# Designing a minibinder for a histidine kinase

The target is a histidine kinase from Pseudomonadota, possibly a single domain of it.

Target sequence: MADAVNAKLDERAEEAKREKQKEKELHQEFLKRELAPDLAERISKLVRIAAARGESELLVFTFPSKFCSDGGRTINIGDPNWPNSLQGQAKRGYDFFVAELKPLGFRLTAQILDFPGGFPGDVGFRLKW

Starting binder sequence: MEKEEFVEEMEEILEKIEEKGGKYGAYIKILRAVLGDEDLEELLKDNEEVREIIKEMKESEDDDDLDELLRRLVNLFFQLLFFPPKR

Every structure and every effect on binding here is a computer prediction, not a measurement.

## Trial 1: G36P and F78Y

Binder Gly36 grazes target Ile49, while binder Phe78 lies along the target strand from Leu59 to Thr62. How do G36P and F78Y compare with the template, the best design so far?

The pair is predicted to bind worse, so the starting design remains the template. Pro36 finds no steady partner, Tyr78 hydrogen-bonds to the backbone of target Leu59, and the binder shifts, losing its salt bridge to target Glu55. Either mutation could be responsible.

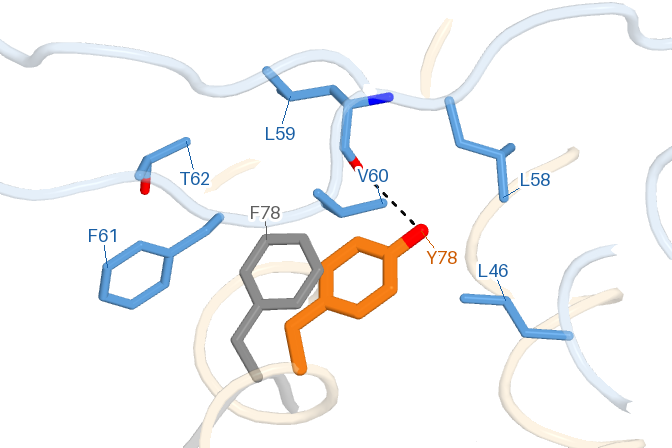
F78Y beside target Leu46 and Leu58 to Thr62, with the old side chain gray, the new one orange and target residues blue. Dashes in these pictures mark polar contacts in a single prediction; only those that persist from model to model count as bonds in the text.

## Trial 2: A26R

Ala26, in the binder's second helix, rests against target Leu59. What does A26R do?

A weaker binder is expected, and the template stays. Arg26 forms a salt bridge with target Glu55, but the pose shifts and binder Lys29 loses that same partner. The long side chain probably fits poorly here.

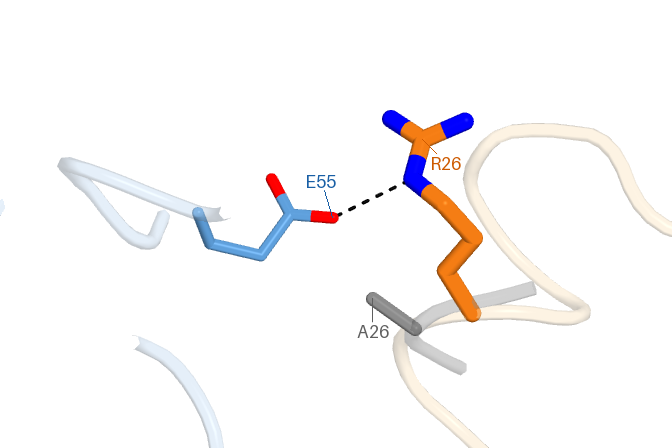
A26R near target Glu55, with the old binder laid onto the new pose.

## Trial 3: G36E and L40W

Binder Gly36 skims Ile49 on a target helix, and binder Leu40 meets Arg42 and Leu46 on the same helix. What follows from G36E with L40W?

This design is predicted to bind better and becomes the template. Glu36 lies against target Ile49 and forms a salt bridge with Arg53, while Trp40 covers target Arg42, Lys45 and Leu46. Charge pairing and broader packing may both help.

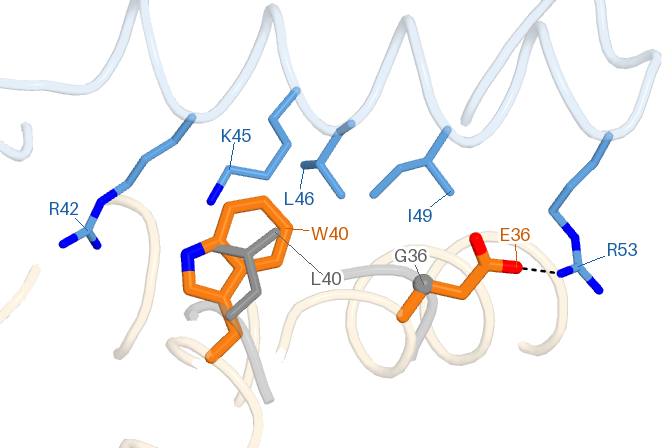
G36E and L40W with target Arg42, Lys45, Leu46, Ile49 and Arg53.

## Trial 4: F78W

Phe78, in the binder's fifth helix, spans target Leu59 to Thr62. How does F78W fare?

It is expected to be a weaker binder and is dropped. Trp78 keeps those contacts and hydrogen-bonds to the backbone of target Val60, but binder Tyr27 loses target Leu113. The larger ring may disturb nearby packing.

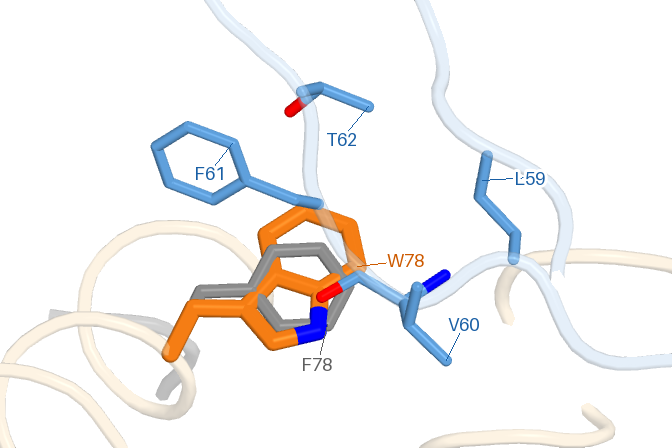
F78W against target Leu59, Val60, Phe61 and Thr62.

## Trial 5: E36R

Binder Glu36 touches target Ile49 and pairs with Arg53. What happens when E36R reverses its charge?

The design is predicted to bind far worse, so Glu36 stays. Arg36 loses both interactions and puts a positive charge near target Arg53, probably replacing attraction with repulsion.

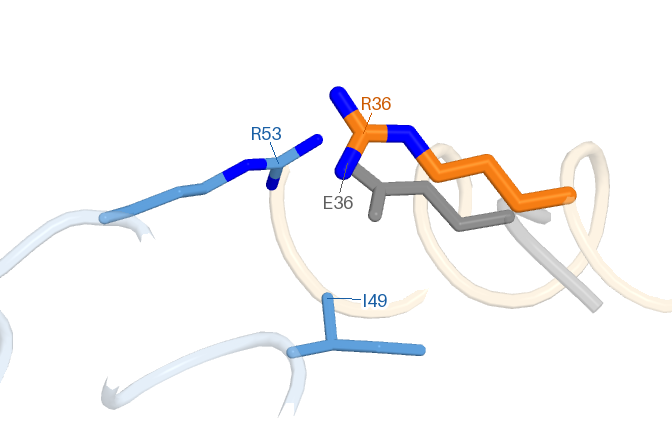
E36R near target Ile49 and Arg53.

## Trial 6: K29P and E36L

Binder Lys29 forms a salt bridge with target Glu55, as binder Glu36 does with target Arg53. What is the effect of K29P with E36L?

A much weaker binder is expected, and neither is kept. Leu36 still meets target Ile49, but both salt bridges disappear. Pro29 only brushes the target and may also distort its own helix, since proline cannot donate a backbone hydrogen bond.

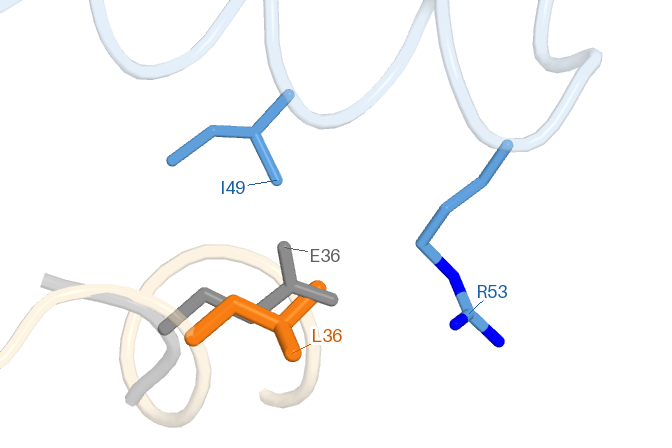
E36L beside target Ile49 and Arg53.

## Trial 7: F78S and K86D

Binder Phe78 covers target Leu59 to Thr62, whereas Lys86 in the binder's tail has no steady contact. Where do F78S and K86D lead?

The pair is predicted to bind about as well as the template, which stays. Ser78 touches target Phe61 and hydrogen-bonds to the Thr62 backbone, while Asp86 remains free. Binder Phe77 and Leu81 gain hydrophobic contacts, perhaps compensating for the missing ring.

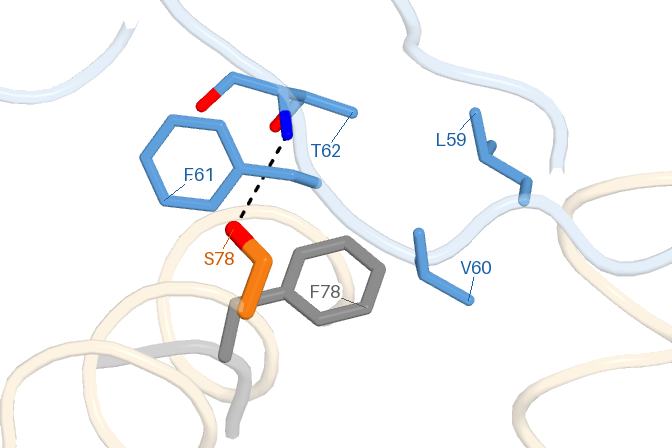
F78S alongside target Leu59 to Thr62.

## Trial 8: A26M

Binder Ala26 sits against target Leu59. What does A26M bring?

The mutant is predicted to bind far worse and is discarded. Met26 reaches target Glu55 and Leu58, but the binder moves and its Tyr27 loses target Leu59 and Leu113. Arginine also shifted the pose, suggesting that this position needs a small residue.

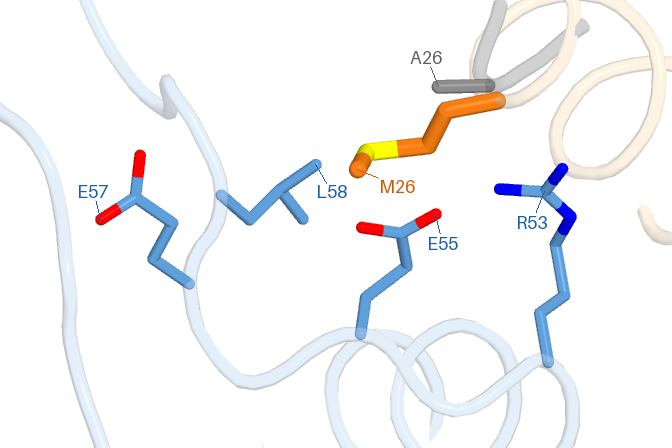
A26M near target Arg53, Glu55, Glu57 and Leu58, with the old binder laid onto the new pose.

## Trial 9: Y27R

Binder Tyr27 leans on target Leu59 and Leu113. How does Y27R compare?

Predicted binding is essentially unchanged, and the template stands. Arg27 makes only glancing contact with those leucines and target Asp122, so the tyrosine ring seems dispensable.

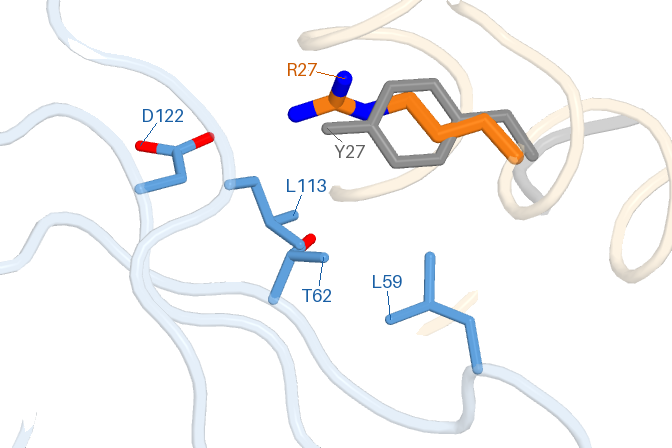
Y27R among target Leu59, Thr62, Leu113 and Asp122.

## Trial 10: F82D

Binder Phe82 nestles among target Leu39, Ile43 and Leu46, and its backbone hydrogen-bonds to that of target Ala36. What comes of F82D?

It is expected to be a far weaker binder and is not kept. The complex cannot be modelled with confidence, so the new contacts are unknown. A likely cause is the cost of putting a charge in a hydrophobic pocket while removing the ring that filled it.

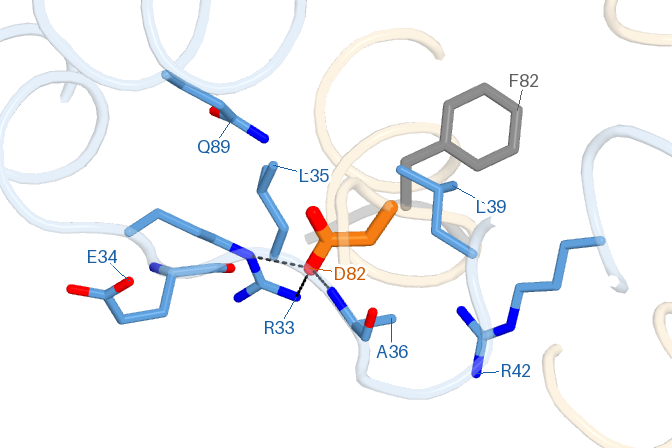
F82D with target Arg33 to Ala36, Leu39, Arg42 and Gln89.

## Trial 11: I30V and F83H

Binder Ile30 touches target Leu46 and Leu58. Phe83, in the binder's tail, contacts target Arg33 to Leu35, Phe61 and Gln89. What do I30V and F83H do together?

They are predicted to make the design bind much worse, leaving the template in place. Val30 retains only target Leu58, and His83 only target Arg33. Both probably give up useful hydrophobic packing, though their shares cannot be separated.

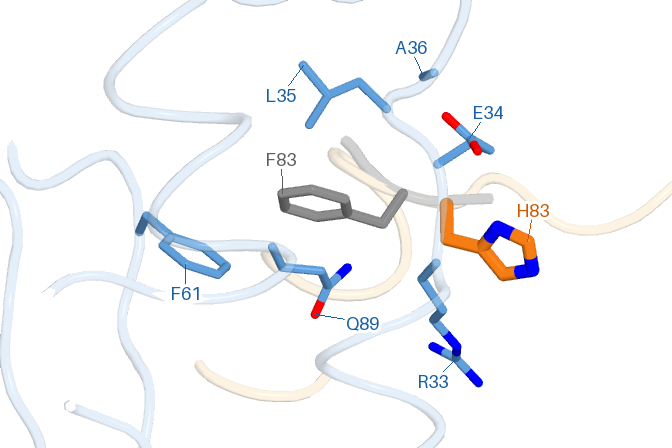
F83H near target Arg33 to Ala36, Phe61 and Gln89.

## Trial 12: R32S and E36I

Binder Arg32 lies against the like-charged target Arg53, which pairs with binder Glu36. How do R32S and E36I fare?

The result is expected to be a far weaker binder, and both are dropped. Neither new residue holds a steady contact, and the pose shifts. Any relief from removing Arg32 seems to be outweighed, plausibly by loss of the Glu36 salt bridge.

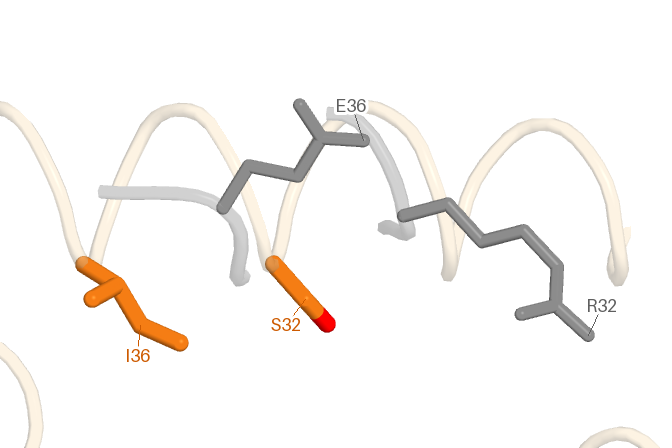
R32S and E36I, with the old binder laid onto the new pose and no target residue close enough to draw.

## Trial 13: P85G

Pro85, in the binder's tail, just brushes target Arg33. Does P85G matter?

The mutant is predicted to bind about equally well, so the template is unchanged. Gly85 keeps the same faint contact, suggesting that this side chain contributes little.

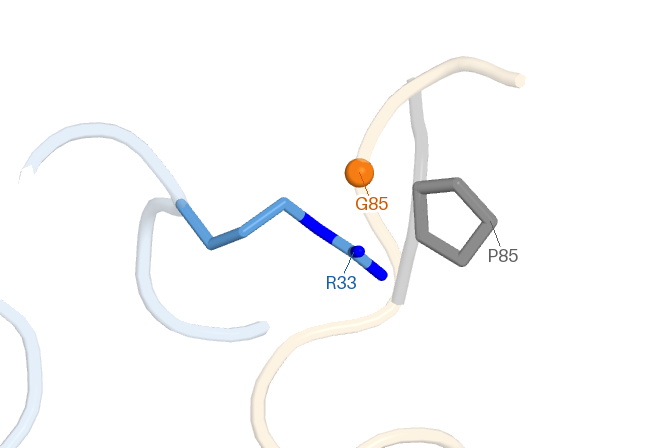
P85G beside target Arg33.

## Trial 14: D37Q and F83E

Asp37, in a binder loop, forms a salt bridge with target Lys45. Binder Phe83 lies among target Arg33 to Leu35, Phe61 and Gln89. What follows from D37Q with F83E?

This pair is predicted to bind far worse and is set aside. Gln37 touches target Lys45, Leu46 and Ile49 but forms no salt bridge. Glu83 gains one with target Arg33 while losing the ring's other partners, probably a poor exchange, although D37Q may share the cost.

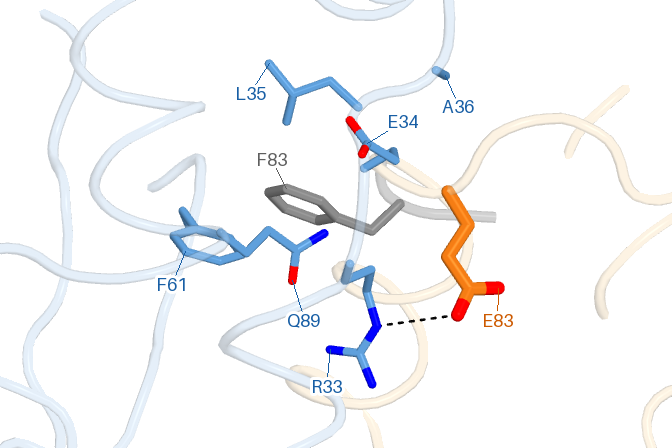
F83E near target Arg33 to Ala36, Phe61 and Gln89.

## Trial 15: L81Y

The backbone of binder Leu81 hydrogen-bonds to target Arg42. What does L81Y change?

A weaker binder is expected, so Leu81 remains. The hydrogen bond survives, but binder Ile30 loses target Leu46 and binder Trp40 loses target Lys45. Tyrosine may crowd the neighboring packing.

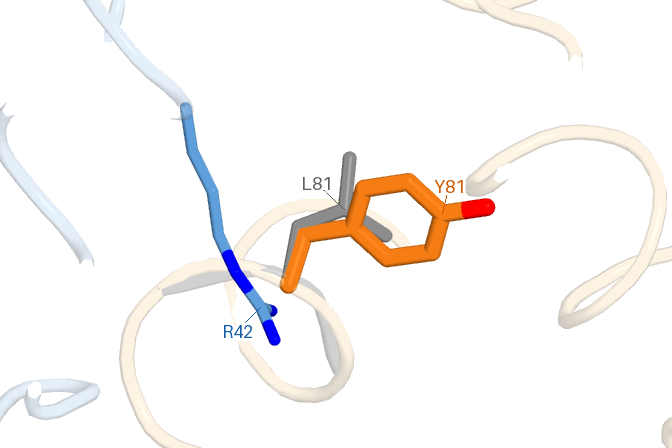
L81Y next to target Arg42.

## Trial 16: W40Y and L81Y

Binder Trp40 covers target Arg42, Lys45 and Leu46, and binder Leu81 bonds to that arginine through its backbone. How does W40Y combine with L81Y?

The combination is predicted to bind worse and is not adopted. Tyr81 adds contact with target Arg42 and Leu46, while Tyr40 has no lasting partner. Because L81Y is unfavorable alone, the effect of W40Y is unclear.

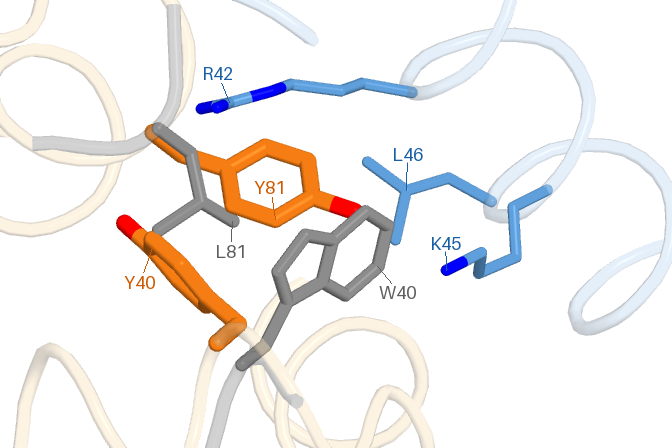
W40Y and L81Y with target Arg42, Lys45 and Leu46.

## Trial 17: W40F

Trp40, in the binder's third helix, rests on target Arg42, Lys45 and Leu46. What about W40F?

It is expected to be a stronger binder and becomes the template. Phe40 keeps the same partners, and salt bridges appear from binder Asp39 to target Lys45 and from binder Arg71 to target Asp114. The compact, nonpolar ring may let the surfaces settle together better.

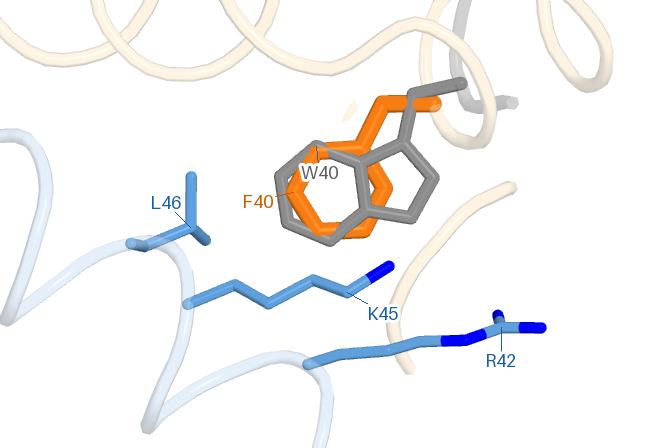
W40F against target Arg42, Lys45 and Leu46.

## Trial 18: P84Y

Pro84, in the binder's tail, touches target Ala36. How does P84Y perform?

No real change in binding is predicted, and Pro84 stays. Tyr84 lies along target Glu34, Leu35 and Pro37 and makes backbone hydrogen bonds to Arg33 and Glu34. Losing the salt bridge from binder Arg71 to target Asp114 may offset these gains.

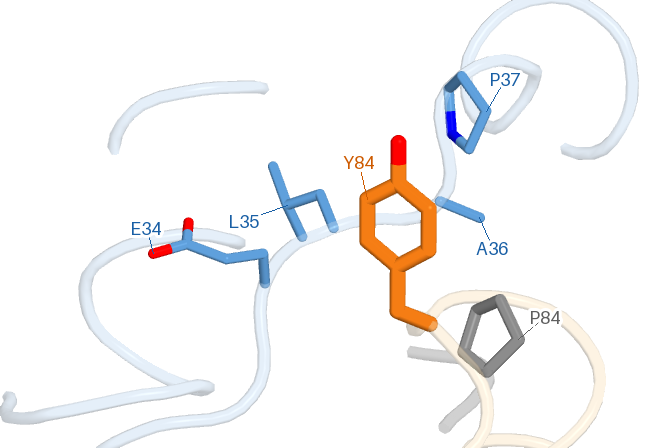
P84Y along target Glu34 to Pro37.

## Trial 19: N75R

Binder Asn75 hydrogen-bonds to the backbone and side chain of target Thr62. What is the effect of N75R?

The design is predicted to bind about the same, so the template holds. Arg75 exchanges those bonds for contact with target Pro64 and a salt bridge with Asp122, apparently an even trade.

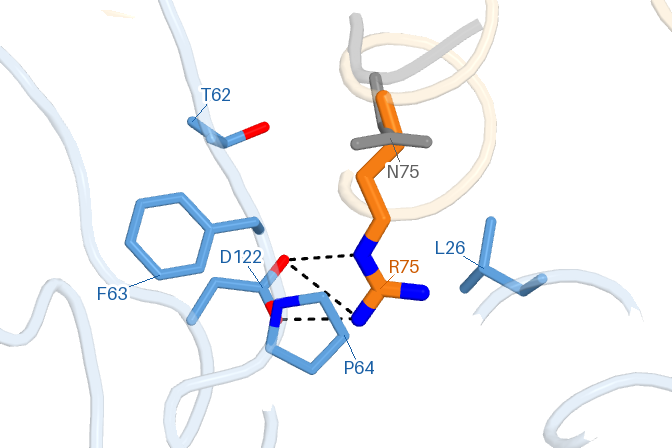
N75R near target Thr62, Phe63, Pro64 and Asp122.

## The final design

The best design comes from trial 17 and differs from the start by G36E and L40F. It is predicted to bind far better than the starting binder, with a confidently modelled interface.

Final sequence: MEKEEFVEEMEEILEKIEEKGGKYGAYIKILRAVLEDEDFEELLKDNEEVREIIKEMKESEDDDDLDELLRRLVNLFFQLLFFPPKR

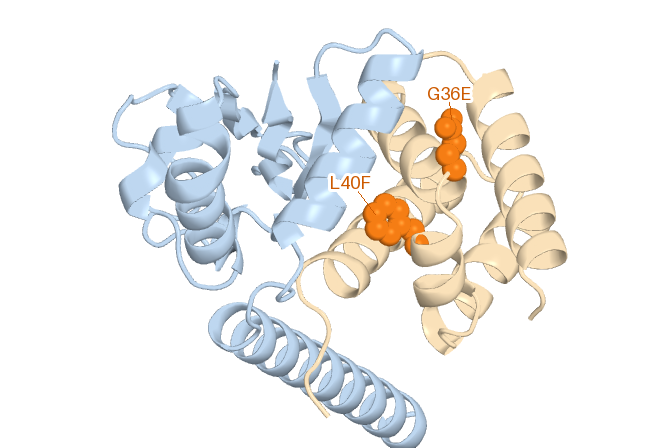
The final complex, with the target pale blue, the binder pale orange and the side chains that differ from the start as orange spheres.

## What this target wants from a binder

The predictions favor a hydrophobic center: binder Phe82 among target Leu39, Ile43 and Leu46, and binder Phe40 across target Arg42, Lys45 and Leu46. Binder Phe83 and Ile30 probably contribute too, although they were changed only in paired mutations.

Around this center, the predictions favor complementary charges, most clearly binder Glu36 facing target Arg53. The final model also pairs binder Asp37 and Asp39 with target Lys45, and binder Lys29 with target Glu55.

Binder positions 27, 75, 84 and 85 tolerate the substitutions tried. The predictions argue against long side chains at 26, rings larger than phenylalanine at 78, tyrosine at 81, a positive charge at 36 and an acid at 82. A new salt bridge or hydrogen bond is not enough when it costs the surrounding fit.